# Nanobody variants against a DUF5319 protein from Umezawaea

The target is a DUF5319 domain-containing protein from Umezawaea, possibly a single domain of it. Its site combines an acidic helix, a hydrophobic patch, and neighbouring strands and loops.

Target sequence: MAEPEEDHEHPELGDEERAELVGDLSDLAVYQALLEPGGVRGIVVDCGECEEPHFHDWALLRASLEQLLHDGRMRPHEPAYDPDPSSYVTWEYCRGYADGVTASEEAR

Starting nanobody: QVQLVETGGGLVQPGGSLRLSCTASGYRISVISNNWVRQAPGKGLEWLSGIGGILGSKYYVDSVKGRFTISRDNAKNTLYLQMNSLQPDDTAVYFCARSGSRRPGEDLDYWGQGTQVTVSS

The predicted pose of the binder on its target:
């Protein structure tokens, strides 16, 4: 049986991809700062490659993105072991929360 | 060079299904967000769905939730749109498009040529 080829064509990260990752890391840091004090442990993703939710602790997700940015290799994300789903929020929830904070400050 | 190529359109009867594919080159769909947009005859562009870059979060306009499913195969650098329960109102040219912004559906900077989907008896 033929095994799937995971890395048969892997262009180096371009400038636009690097900029995207830097933005994601910046956003992740903001989201953690805003939400971790309230007990949120990280982010849940409805994975685009499979049908299961994946739960990502803040620090492990950051480390994965930093590795990709540093050496161009995508490591598998490391889902939390036996997560309590109530401790995780979606990326969109984080973005909405952060946008709401910004809007409240500007409306003052 | 960034390129996006859609395939999988065609003629289908009401109630039918189609799966559209979009193969990207020049960037990784696992890093930069991608979207499906359609244009019905005589109408403007309508954003339908997006999939976030590194995290793969999925987003939909309310009108297609439950009928359309976005997905991707990062190894093939290919985006998909599974369309079920198609109706004549779904007749359109369907485009895949890359986001220049980290917000879904914003700043679509590169587009495919589109694939025609026609739903009729």
């Amino acid at each position: 049986m033929a095994e799937p080829e995971e890395d048969h064509e892997h262009p180096e990260l371009g400038d636009e991809e690097r900029a995207e990752l830097v933005g994601d890391l910046s956003d992740l840091a903001v989201y953690q700062a805003l939400l971790e004090p309230g007990g949120v442990r990280g982010i849940v993703v409805d994975c685009g490659e499979c049908e299961e939710p994946h739960f990502h602790d803040w620090a492990l997700l950051r480390a994965s993105l930093e590795q990709l940015l540093h050496d161009g290799r995508m490591r598998p994300h490391e889902p939390a072991y036996d997560p309590d789903p109530s401790s995780y929020v979606t990326w969109e929830y984080c973005r909405g929360y952060a946008d709401g904070v910004t809007a409240s400050e500007e409306a003052r | 060079q960034v390129q996006l190529v859609e395939t999988g359109g065609g003629l289908v009867q009401p109630g039918g299904s189609l799966r559209l594919s979009c193969t990207a080159s020049g960037y990784r769909i696992s890093v930069i967000s991608n979207n499906w947009v359609r244009q019905a005859p005589g109408k403007g562009l309508e954003w339908l769905s997006g999939i976030g870059g590194i995290l793969g979060s999925k987003y939909y306009v309310d009108s297609v939730k439950g009928r359309f499913t976005i997905s991707r195969d990062n190894a093939k650098n290919t985006l998909y749109l599974q369309m079920n329960s198609l109706q004549p109102d779904d007749t359109a040219v369907y485009f895949c498009a890359r986001s220049g912004s980290r917000r879904p559906g914003e700043d679509l900077d590169y587009w495919g040529q589109g694939t025609q989907v026609t739903v009729s008896s």

All structures and outcomes here come from computed models of the complex, not from measurements. Each variant is compared with the parent, the best design up to that point.

1. Ser30 to Phe, in the binder's CDR1, is predicted to be advantageous. Serine has no lasting contact, whereas the ring rests on target Leu68 and Met74, probably burying hydrophobic surface. Binder Arg28 also gains a salt bridge to target Glu17. This becomes the parent.

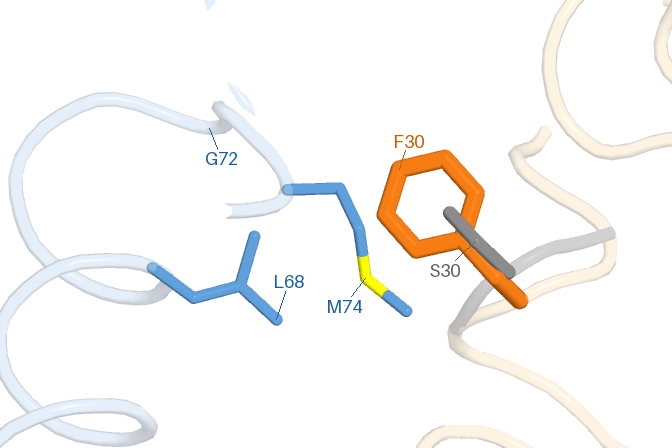
Ser30 to Phe, with the old side chain gray, the new one orange, and target Leu68, Gly72 and Met74 blue. Only one of the repeated predictions is pictured each time, with dashes for its possible hydrogen bonds; the text counts only contacts that most of the models share.

2. Tyr27 to Asn, in CDR1, is disfavored by the calculation. Both side chains lie against target Glu17, so the contacts do not explain the loss. Tyr27 stays.

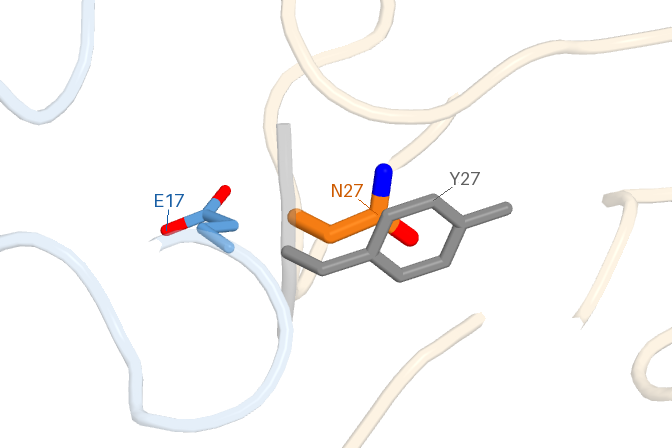
Tyr27 to Asn beside target Glu17.

3. With Arg102 to Asn in CDR3, the nanobody is predicted to bind worse. Arginine forms a salt bridge with target Asp27 and hydrogen bonds with Gly23 and Arg95. Asparagine instead hydrogen-bonds to Asp27 and, through its backbone, Glu20, apparently a poor exchange for the longer side chain's contacts. The edit is dropped.

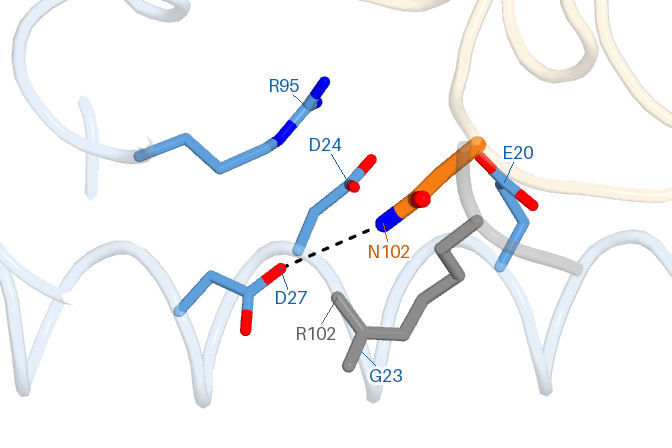
Arg102 to Asn with target Glu20, Gly23, Asp24, Asp27 and Arg95.

4. The calculation favors Ile32 to Phe, in CDR1. Either residue lies on target Glu16, Glu17 and Glu20, but the ring may cover their side-chain carbons more fully. Binder Ser101 also gains hydrogen bonds to target Glu20 and Asp24. Phe32 is carried forward.

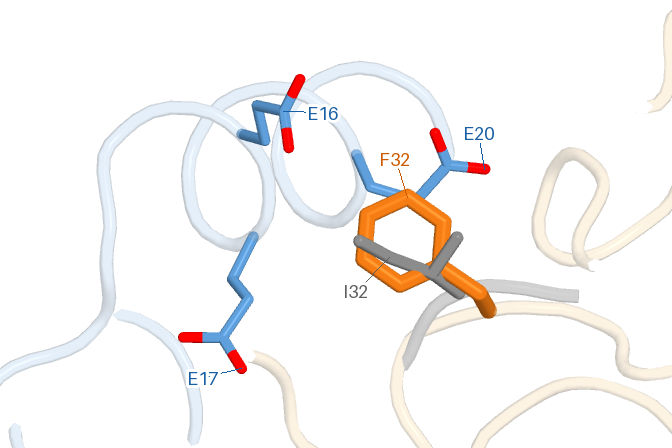
Ile32 to Phe with target Glu16, Glu17 and Glu20.

5. Tyr27 to Asn, repeated on the Phe32 parent, is predicted to be tolerated. Tyrosine now only grazes target Glu17, and asparagine settles against it without a clear gain. The parent is unchanged, though comparison with variant 2 suggests that an edit's cost depends on its background.

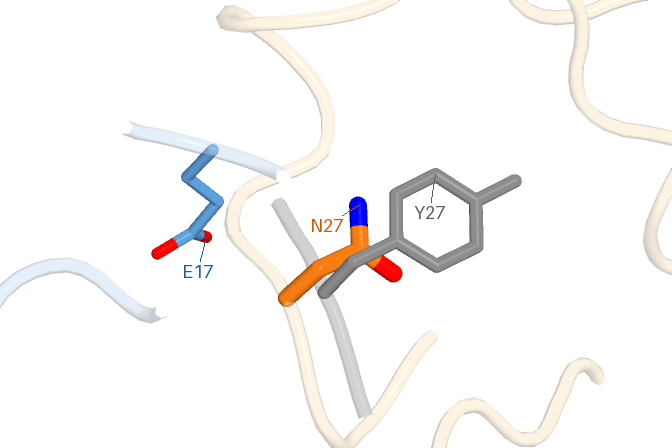
Tyr27 to Asn next to target Glu17.

6. Phe32 to His, combined with Ile54 to Phe in CDR2, is predicted to be damaging. His32 keeps target Glu20 but loses Glu16 and Glu17, and binder Ser101 loses its hydrogen bonds. Phe54 retains target Leu65, Leu68 and Met74 while adding Ser64 and His77. Losses on the acidic helix may outweigh those additions, but the edits are not separated. Neither is kept.

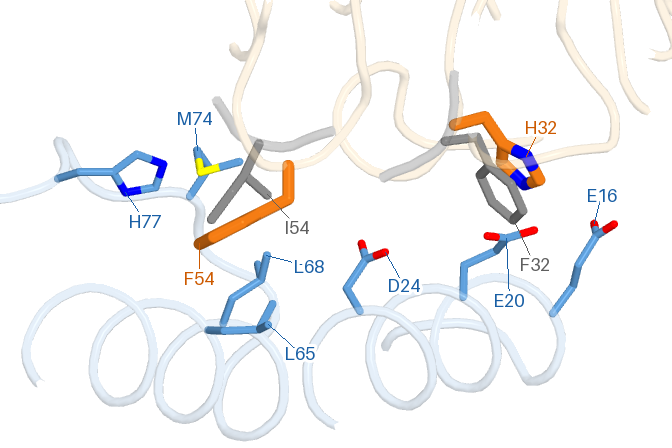
Phe32 to His and Ile54 to Phe with target Glu16, Glu20, Leu65, Leu68, Met74 and His77.

7. Arg28 to Leu, in CDR1, is predicted to bind worse. The backbone hydrogen bond to target Glu17 survives, but the salt bridge to it goes, as do contact with Leu13 and a hydrogen bond to the Pro11 backbone. Leucine touches Pro11 yet offers Glu17 no polar side chain, a plausible cost. The parent stands.

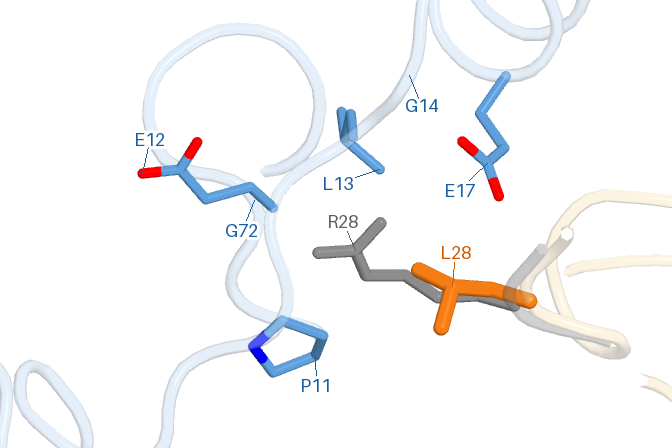
Arg28 to Leu with target Pro11, Leu13, Glu17 and Gly72.

8. Together, Arg28 to Asn and Arg102 to Phe are favored by the calculation. Asn28 replaces the salt bridge to target Glu17 with a hydrogen bond. Phe102 stays against target Asp24 and Trp91, giving up arginine's salt bridges to Asp24 and Asp27 and hydrogen bonds to Tyr31 and Arg95. Aromatic packing may compensate, although neither edit can be credited alone. Both enter the parent.

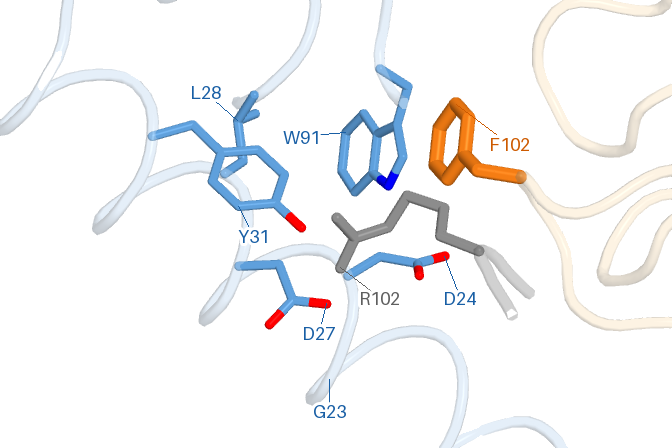
Arg102 to Phe with target Asp24, Asp27, Tyr31 and Trp91.

9. Arg98 to Gly, in CDR3, is predicted to be severely damaging. Arginine forms a salt bridge with target Glu16, while the glycine variant cannot be placed reliably on the target. Losing the charge pair and loosening the loop could both contribute. Arg98 is retained.

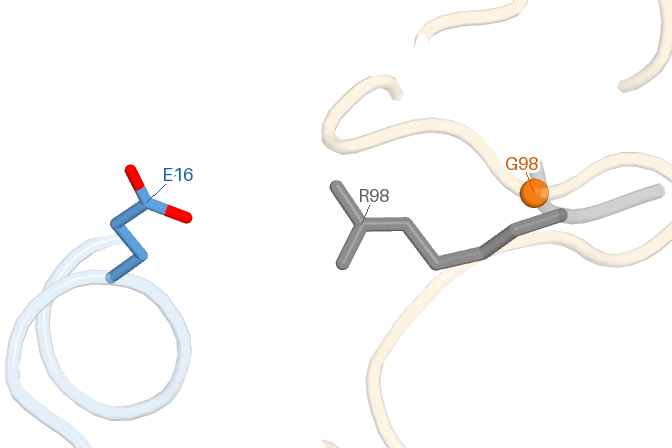
Arg98 to Gly beside target Glu16.

10. Pairing Phe32 to Ser with Leu55 to Glu, in CDR2, gives a variant predicted to bind far worse. In the parent, Phe32 covers the acidic helix and Leu55 sits against target Val45, His56 and Leu61. No dependable binding geometry emerges for the variant. Removing a ring and putting a charge on a largely nonpolar surface are both possible causes. Both edits are discarded.

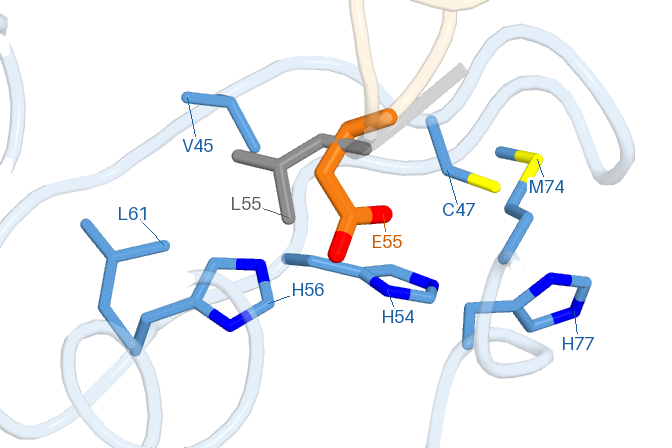
Leu55 to Glu with target Val45, His56, Leu61 and Met74.

11. Ile29 to Val in CDR1, with Phe102 to Arg, is strongly disfavored by the calculation. Neither residue at 29 holds a consistent target contact. Arg102 regains salt bridges to target Asp24 and Asp27 but leaves Trp91, and the binder shifts, losing contacts at its Ile54, Leu55 and Ser101. This hints that Phe102 matters, though Val29 could disturb CDR1 from within. The parent is kept.

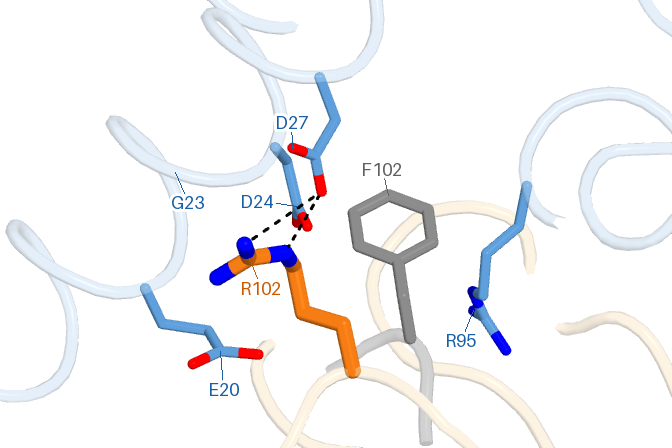
Phe102 to Arg, with the old binder laid onto the new pose, near target Glu20, Asp24, Asp27 and Arg95.

12. Ile54 to Val plus Leu55 to Tyr is predicted to be tolerated. Val54 loses target Ser64 and Leu65, while Tyr55 keeps leucine's partners and adds Met74 and a backbone hydrogen bond to Gly48. The binder moves, and gains and losses seem to cancel. Neither edit is adopted.

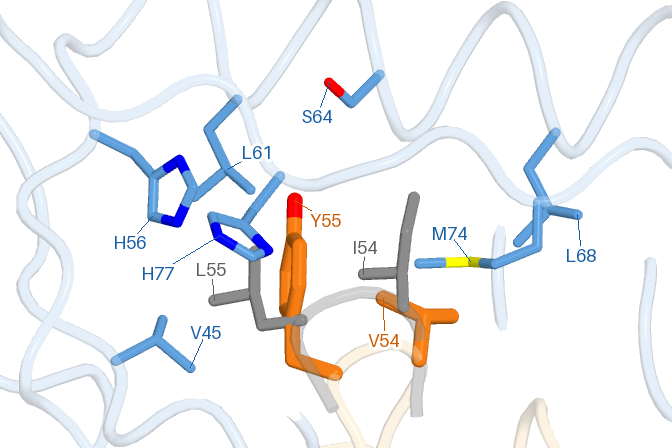
Ile54 to Val and Leu55 to Tyr with target Val45, His56, Leu61, Leu68 and Met74.

13. Phe32 to Gln, with Tyr110 to Val in CDR3, is predicted to be highly damaging. The parent's Phe32 spans target Glu16, Glu17 and Glu20, whereas its Tyr110 only brushes Glu16. The variant's placement is too uncertain to show new contacts. Loss of Phe32 is a likely cause, but Tyr110 may also support its own loop. Both residues stay.

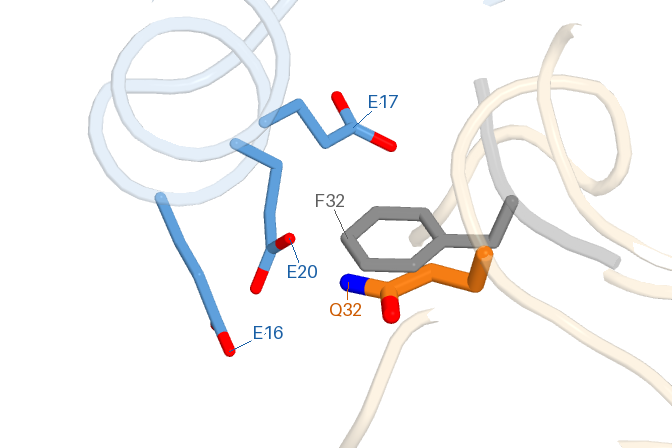
Phe32 to Gln with target Glu16, Glu17 and Glu20.

14. Phe32 to Asn alongside Ile54 to Val is predicted to bind far worse. The edits shrink side chains facing the acidic helix and the hydrophobic patch, and no reliable complex results. Val54 is tolerated in variant 12, albeit beside Tyr55, so suspicion falls mainly on Asn32. The parent is unchanged.

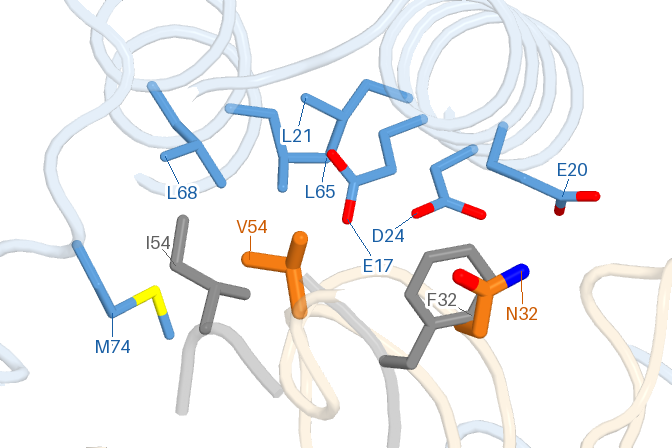
Phe32 to Asn and Ile54 to Val with target Glu17, Glu20, Leu65, Leu68 and Met74.

15. In CDR2, Ile54 to Met and Ser57 to Trp are together predicted to be neutral. Methionine meets the same target residues as isoleucine. Tryptophan keeps serine's contact with target Val45 and reaches Cys47 and His54, without evident benefit. The pair is not carried forward.

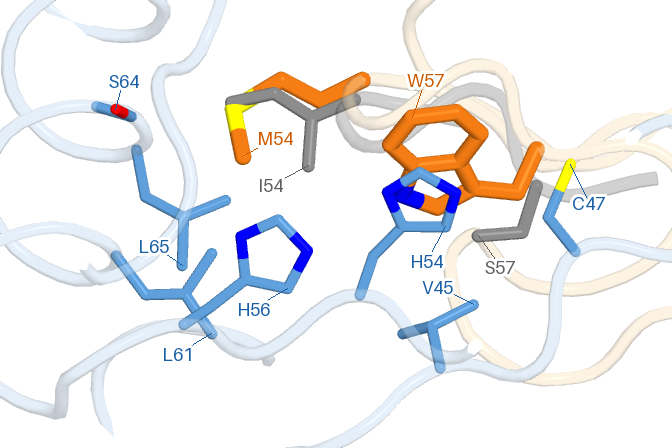
Ile54 to Met and Ser57 to Trp with target Val45, Cys47, His54, Ser64 and Leu65.

16. Lys58 to Leu, in CDR2, is predicted to be tolerated. Contact with target Gly48 remains while the salt bridge to Glu49 disappears, suggesting that this charge pair contributes little. The parent keeps Lys58.

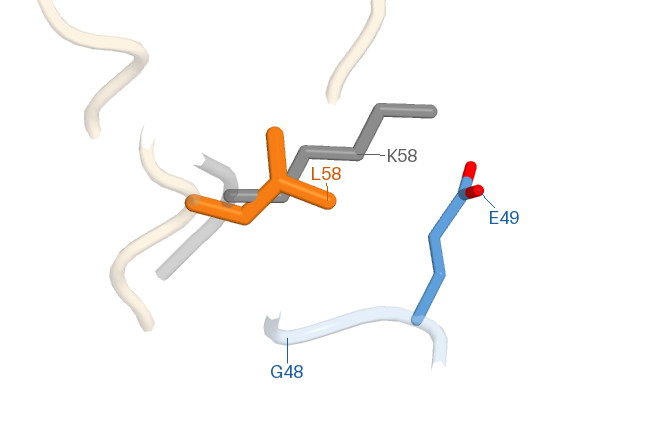
Lys58 to Leu beside target Gly48 and Glu49.

The best design is variant 8, which carries Arg28 to Asn, Ser30 to Phe, Ile32 to Phe and Arg102 to Phe. It is predicted to bind far better than the start, with moderate confidence in the modelled interface.

Final sequence: QVQLVETGGGLVQPGGSLRLSCTASGYNIFVFSNNWVRQAPGKGLEWLSGIGGILGSKYYVDSVKGRFTISRDNAKNTLYLQMNSLQPDDTAVYFCARSGSFRPGEDLDYWGQGTQVTVSS

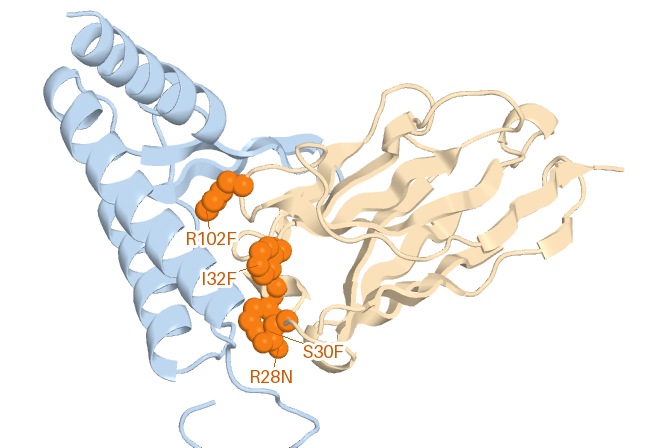
The final complex, with the target pale blue, the binder pale orange, and side chains that differ from the start as orange spheres.

Against this target, the predictions favor phenylalanine at binder position 30, on target Leu68 and Met74, and at 32, along the acidic helix. Around these rings they favor polar partners for that helix: binder Arg98 for target Glu16 and, less directly supported, binder Ser101 for target Glu20 and Asp24. Binder Asn28 and Phe102 are favored as a pair, facing target Glu17 and Trp91 respectively. Binder positions 54 and 55 appear to suit hydrophobic side chains with some latitude in shape, while 57 and 58 seem permissive.

The predictions argue against glycine at binder position 98, leucine at 28 and asparagine at 102. On the evidence of paired edits only, they also disfavor polar replacements at 32, a negative charge at 55 and a return to arginine at 102. Even on this acidic surface, extra salt bridges do not ensure better predicted binding.